# Fitting a nanobody to the helices of AlpA

How do you cover an oily patch of protein when charged side chains stand right beside it? That is the problem posed by our target, the DNA-binding transcriptional regulator AlpA from Actinomycetes. Its helices present leucines and a tryptophan among acidic and basic groups, and any charge a binder buries needs a partner to replace lost water.

Here is the target: MLIMNPEGLTLMATTAGKPMTVAEFCTELGIARSTFYDRRQKGRAPRCLKLPNGDLRIRRTDYDRWLSSLEDAA

And here is our starting nanobody: EVQLVESGGGLVQPGRSLTLSCAASGFTDGIYTTGWYRQAPGKQRELVAAILGSRMAYADSVKGRFTISRDNAKNSIYLQMNSLRPEDTALYYCARYQVRGSDSNPVWGQGTQVTVSS

In silico complex, binder last:
């Protein structure tokens, strides 16, 4: 009861079609960029696309899947 | 030290609106689920609304009437309560927990009273 259950979530509309930047991901979750990279190194971040220039992107489908894996605590 | 402080409760007439605020302080950087719970006298505490990143959840009894939102710059979450009904009368708590797989110790606020009565 104290821990959020993803089955009770109402999915809010997403920005269709565009993967998130790392900055956008961090802003949305309210974390520092260093926390994101630390979690990624430990296998606790969403799957990322690595662009040819080395930049990372996070597909909305991978973000949603990752969030669901965090929310099932009951 | 970690704290959650609720505010914005009060006595209002049915059909009116209130906005509750929950200010967080002392939390380390991390990924947190924050939510509003309520408890009426003689009833069990129930989830009202929760937010994690862009994902939001609502109890069926409040869908379409209540909206949860977050302002990361102010370390705050809000509950906009519209079309209030007498059955919304309860002590409203903010709770926050860090997601780390399935198990975390939540932090609770002290609660803010909402009373809907004519």

Every structure and every change in binding you will see is computed, not measured. Numbering runs sequentially along each chain, without an antibody scheme. Each trial modifies the best design so far, which I call the reference.

## 1. Y97I/G101D/S104N

We begin in CDR3 with Y97I/G101D/S104N, which seems not to matter for predicted binding. The binder's Y97 rests on target M4, while isoleucine meets target I3, trading one hydrophobic contact for another. Binder positions 101 and 104 make no lasting contact either way. We keep the starting design.

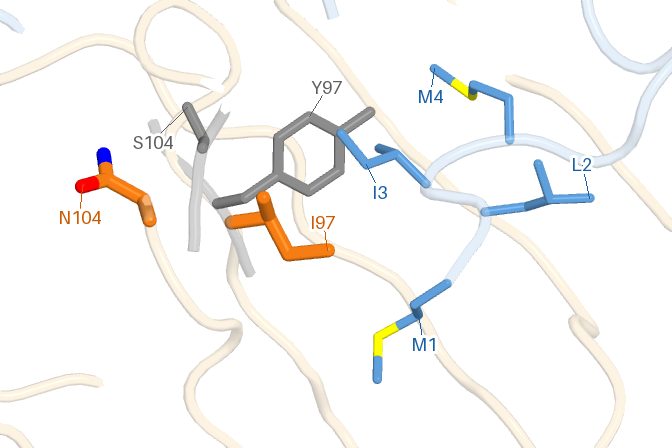
Y97I and S104N with target M1, L2, I3 and M4, showing old side chains in gray, new ones in orange and target residues in blue. Only one of the repeated predictions is pictured each time, with dashes for its possible hydrogen bonds; only those that persist from model to model count as bonds in the text.

## 2. S104N

S104N alone is expected to bind on par with the reference. This CDR3 serine has no regular partner on the target, so there may be little to lose, though the variant cannot be placed reliably. The reference stays.

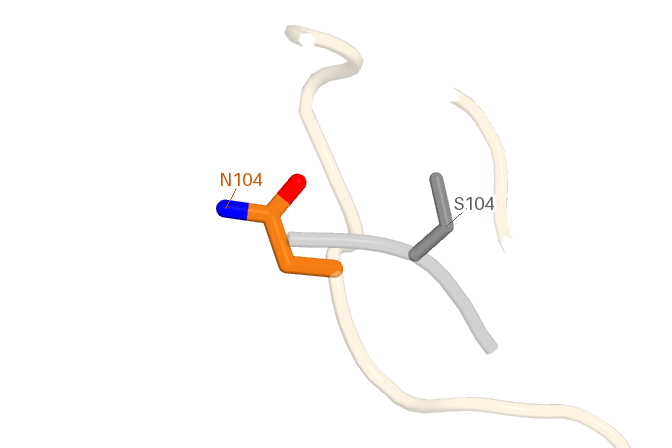
S104N, with no target residue near enough to draw.

## 3. T33I/A50Y/V99I

With T33I/A50Y/V99I, modelled engagement with the target likely intensifies. In CDR2, A50 only grazes target M4, whereas tyrosine lies against target E71 and hydrogen-bonds to it. In CDR1, position 33 exchanges packing against target M4 for a faint touch on A74. In CDR3, valine and isoleucine both meet target L70.

Nearby, binder L52 gains target L70, and binder S54 loses a backbone hydrogen bond to target E28. The tyrosine is a tempting explanation, but the changes arrive together, and all three go forward.

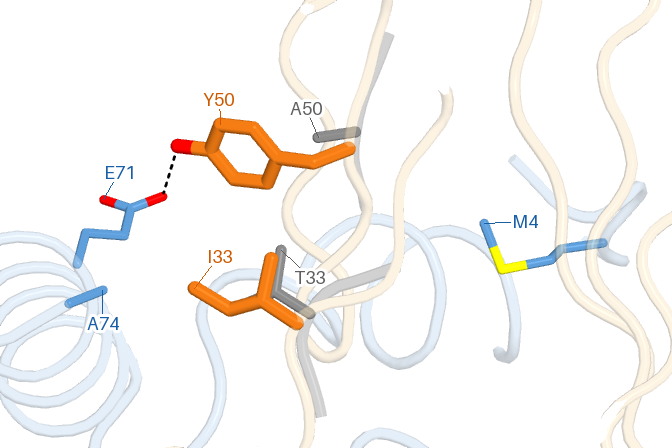
A50Y and T33I with target M4, E71 and A74.

## 4. I33V/Y50A/G101D

I33V/Y50A/G101D seems to hurt predicted binding. Alanine removes the ring and hydroxyl that meet target E71, while binder I33 and G101 only brush target A74 and A73, respectively. Losing the tyrosine may be the main cost, but with several changes and no dependable structure, that is an inference. We keep none of them.

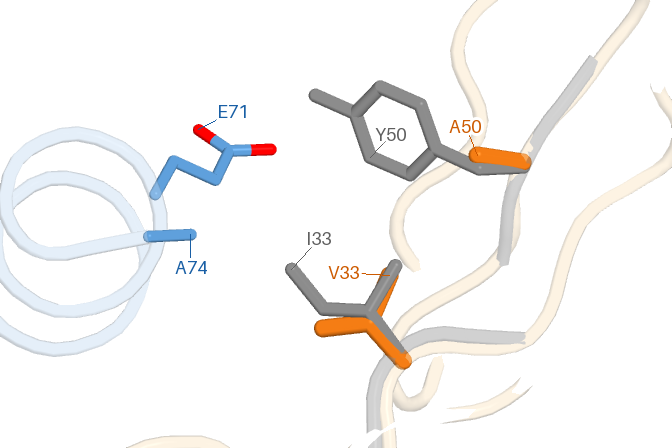
Y50A and I33V laid onto the reference pose, with target E71 and A74.

## 5. I31L/R55N/Y97K

The I31L/R55N/Y97K variant is predicted to bind more weakly than the reference. Consider what is being replaced. In CDR1, binder I31 nestles against target L29, R39 and W66. In CDR2, R55 forms salt bridges with target D64 and E71, hydrogen-bonds to S68 and the D64 backbone, and lies along L67. Binder Y97 rests on target A74.

Asparagine has neither arginine's reach nor its charge, but the variant's placement is uncertain and we cannot assign the blame. The reference stands.

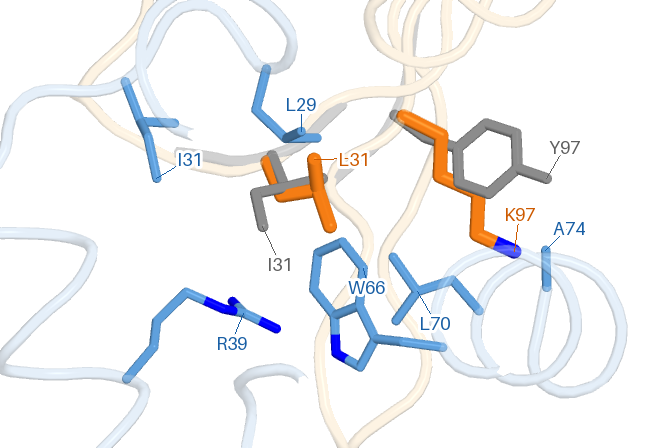
I31L and Y97K laid onto the reference pose, with target L29, I31, R39, W66, L70 and A74.

## 6. Y97I

With Y97I alone, predicted engagement likely strengthens. Tyrosine sits against target A74, while isoleucine meets L2, at the other end of the target's chain. Binder I33 and Y50 also pick up target I3, and binder D60 hydrogen-bonds to target T10.

Perhaps the smaller side chain lets the target's N-terminal stretch settle closer. The same change brings no gain in trial 1, in different company, so its value may depend on context. I97 joins the reference.

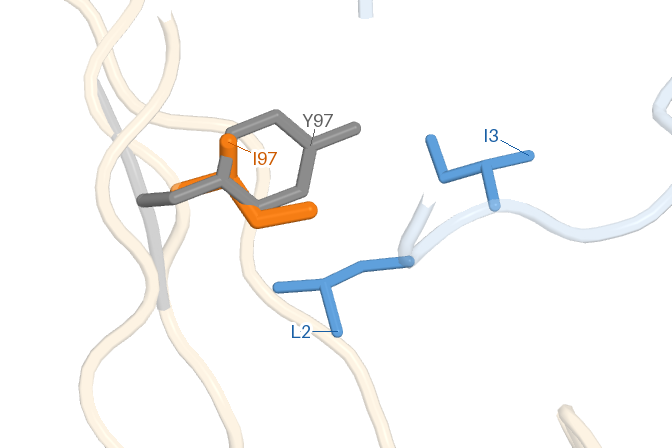
Y97I with target L2 and I3, the old binder laid onto the new pose.

## 7. N105Y

N105Y, in CDR3, seems to help predicted binding. Neither side chain holds a steady contact, so the local picture does not explain why. Elsewhere, binder I31 gains the target's own I31 and L70, and binder I99 gains target A73. Binder R55 leaves target L11, and framework R70 and N72 lose hydrogen bonds to the target backbone at E28 and T27. The effect may be indirect. We carry Y105 forward.

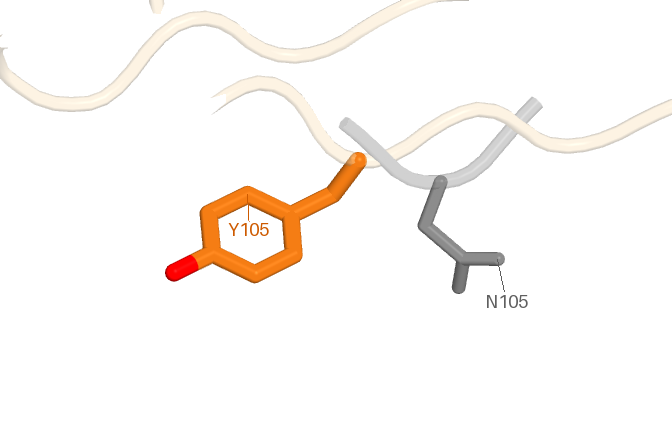
N105Y, with no target residue near enough to draw.

## 8. Y50Q

The Y50Q variant is expected to bind far more weakly than the reference. Tyrosine both covers target E71 and hydrogen-bonds to it, while glutamine hardly reaches it. Binder I31, R55 and I99 also lose packing against target L70, E71 and A73, respectively, although framework R70 regains its hydrogen bond.

Here position 50 is isolated, and a polar tip apparently cannot do the work of the whole tyrosine. Y50 stays.

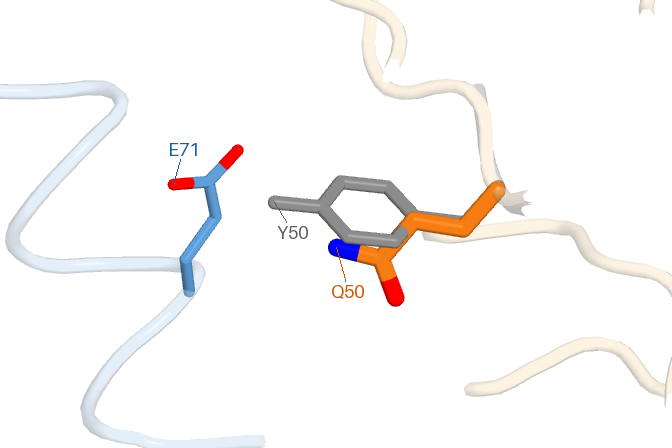
Y50Q with target E71.

## 9. D29V

With D29V, in CDR1, modelled engagement likely fades sharply. The aspartate lies against target I31 and hydrogen-bonds to target T35 and the backbone of A32. Valine's side chain cannot make those bonds and finds no stable partner.

The pose shifts: binder S54 gains hydrogen bonds to target E28 and Y63, but binder I31 loses target W66 and L70, and binder I99 loses its bond to target R39. I infer that D29 anchors the loop, and we retain it.

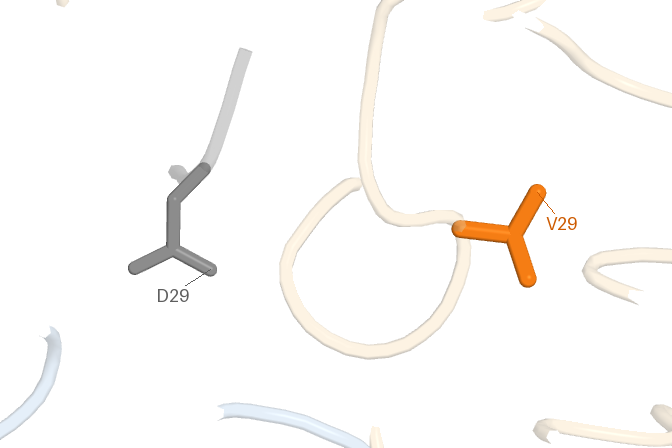
D29V, the old binder laid onto the new pose, with no target residue near enough to draw.

## 10. D29Y/I31M/R100W

D29Y/I31M/R100W seems to hurt predicted binding badly. A bulky ring replaces the aspartate that bonds to target A32 and T35, and flexible methionine replaces the branched isoleucine beside target W66. In CDR3, R100 only skims target R39 and R44. No trustworthy pose emerges. The loss fits what D29V suggests, but any of the three could contribute, and all are dropped.

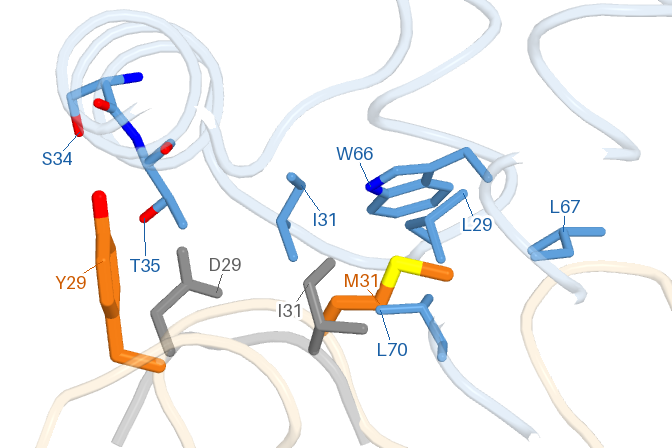
I31M and D29Y laid onto the reference pose, with target L29, I31, S34, T35, W66, L67 and L70.

## 11. I33D

The I33D variant is predicted to bind far more weakly than the reference. This CDR1 isoleucine makes only glancing contact with target L70, E71 and A74, but look at that neighborhood. Aspartate would put a negative charge near a leucine and a glutamate, plausibly paying for both lost water and repulsion. There is no reliable pose to confirm this. We keep I33.

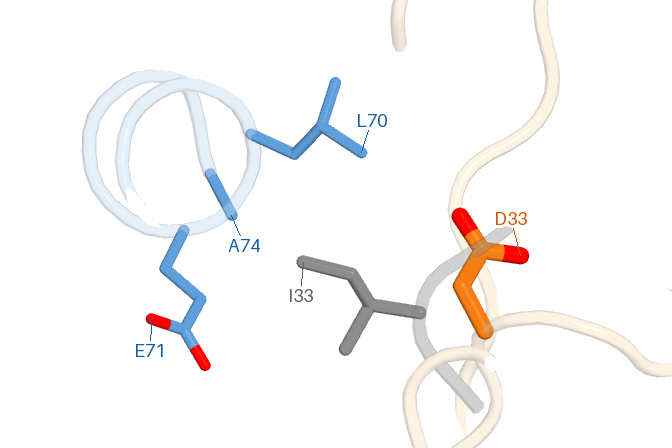
I33D laid onto the reference pose, with target L70, E71 and A74.

## 12. I99Y

With I99Y, predicted engagement likely weakens. The isoleucine sits against target L70, A73 and A74, and its backbone hydrogen-bonds to target R39. Tyrosine keeps L70 and A73 and bonds to the L70 backbone, but gives up R39 and A74. Binder I31 also loses target L70, while framework R70 regains target E28. The larger ring may disturb the shared packing around that leucine. I99 remains.

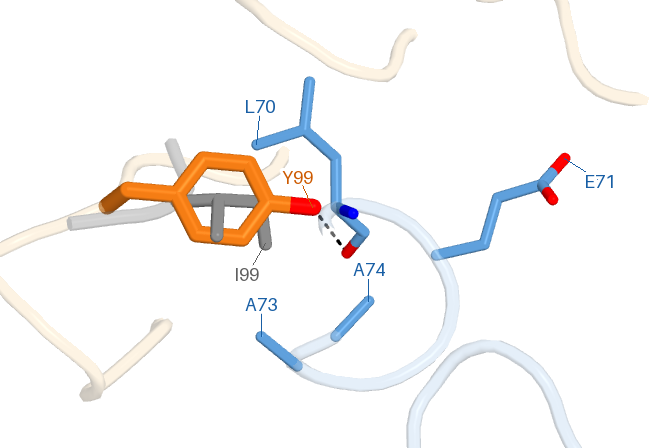
I99Y with target L70, E71, A73 and A74, the old binder laid onto the new pose.

## 13. S54L

S54L, in CDR2, seems to make little difference to predicted binding. Serine hydrogen-bonds to target E28, and leucine leans against the same residue. Either that bond is worth little, as is common where water competes, or the packing makes up for it. The reference keeps serine.

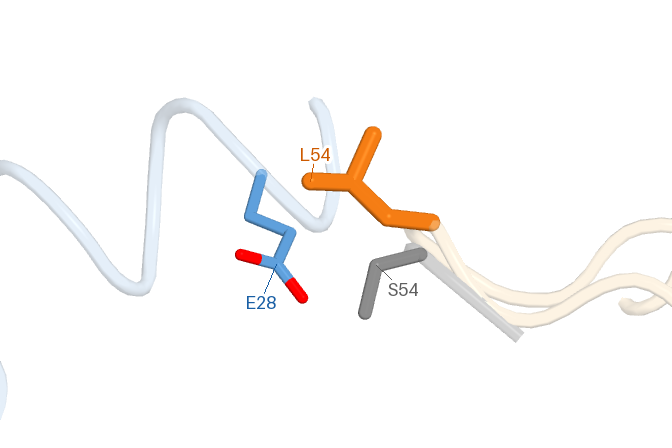
S54L with target E28, the old binder laid onto the new pose.

## 14. L52N

The L52N variant is expected to bind much more weakly than the reference. This CDR2 leucine lies across target L67, L70 and E71. Asparagine is similar in size but polar, and presumably suits that largely greasy surface poorly, though its placement is unresolved. We keep the leucine.

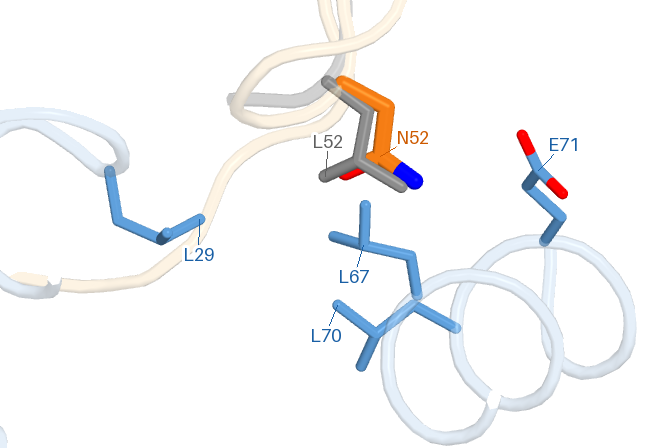
L52N laid onto the reference pose, with target L29, L67, L70 and E71.

## 15. T28D/Y50A/I99V

With T28D/Y50A/I99V, computed engagement likely falls steeply. Binder T28, in CDR1, has no persistent contact. The other changes remove the tyrosine from target E71 and shorten the side chain facing target L70, A73 and A74. No convincing pose results. Trial 8 makes the missing tyrosine a suspect, without clearing the others. The reference is unchanged.

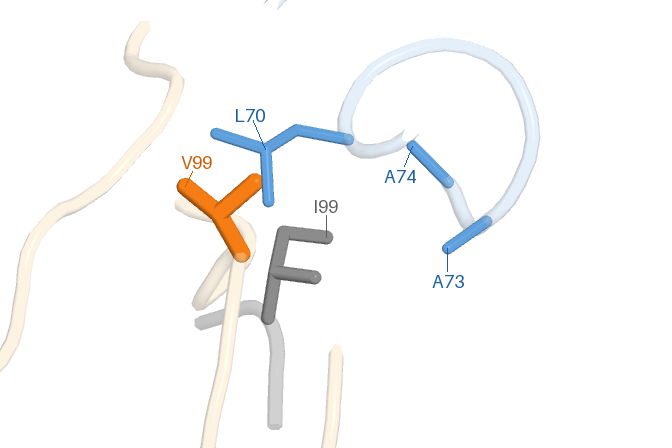
I99V laid onto the reference pose, with target L70, A73 and A74.

## 16. L52F

L52F seems to hurt predicted binding severely. Phenylalanine keeps leucine's contacts with target L67, L70 and E71 and adds L29, while binder R55 gains target L11. Yet binder I31 loses target L70, and binder I99 loses target A73 and its bond to R39. The ring may crowd out its neighbors, which suggests that size matters here as well as hydrophobicity. L52 stays.

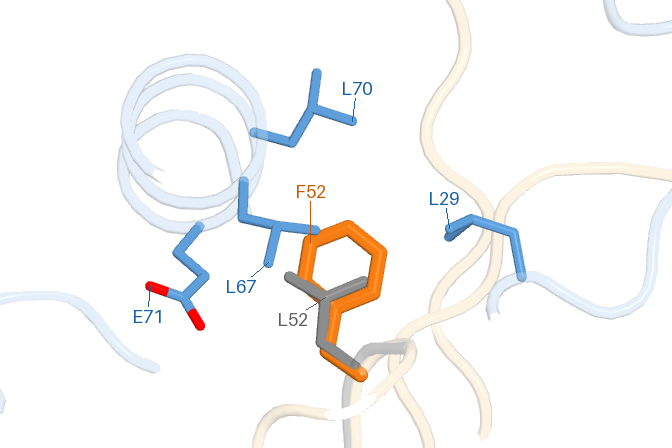
L52F with target L29, L67, L70 and E71, the old binder laid onto the new pose.

## What AlpA wants from a binder

Our best design comes from trial 7 and carries T33I/A50Y/Y97I/V99I/N105Y. It is predicted to bind far better than the start, with a confidently modelled interface.

Here is its sequence: EVQLVESGGGLVQPGRSLTLSCAASGFTDGIYITGWYRQAPGKQRELVAYILGSRMAYADSVKGRFTISRDNAKNSIYLQMNSLRPEDTALYYCARIQIRGSDSYPVWGQGTQVTVSS

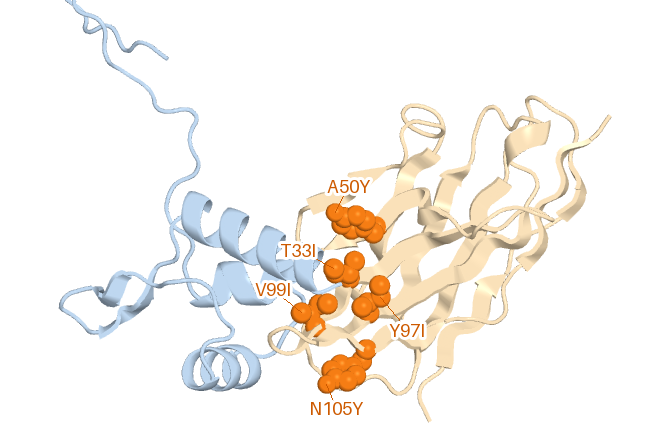
The whole final complex, with the target pale blue, the binder pale orange and side chains that differ from the start as orange spheres.

The predictions favor medium-sized, branched hydrophobic side chains gathered around target L70: binder I31, which also reaches target L29 and W66, binder L52 beside target L67, and binder I99 toward target A73 and A74.

Around these, they favor well-matched polar partners: an aspartate at binder position 29 for target A32 and T35, a tyrosine at 50 for target E71, and an arginine at 55 for target D64, S68 and E71. The case for binder I31 and R55 rests mainly on contacts, since neither is changed alone. Binder position 54 accepts serine or leucine, and binder I97 and Y105 are favored in this setting for less clear reasons.

Finally, the predictions argue against valine at binder position 29, a negative charge at 33, losing the tyrosine at 50, a polar side chain at 52, and aromatic bulk at 52 or 99. On this surface, a bigger side chain can add a contact of its own while costing its neighbors theirs.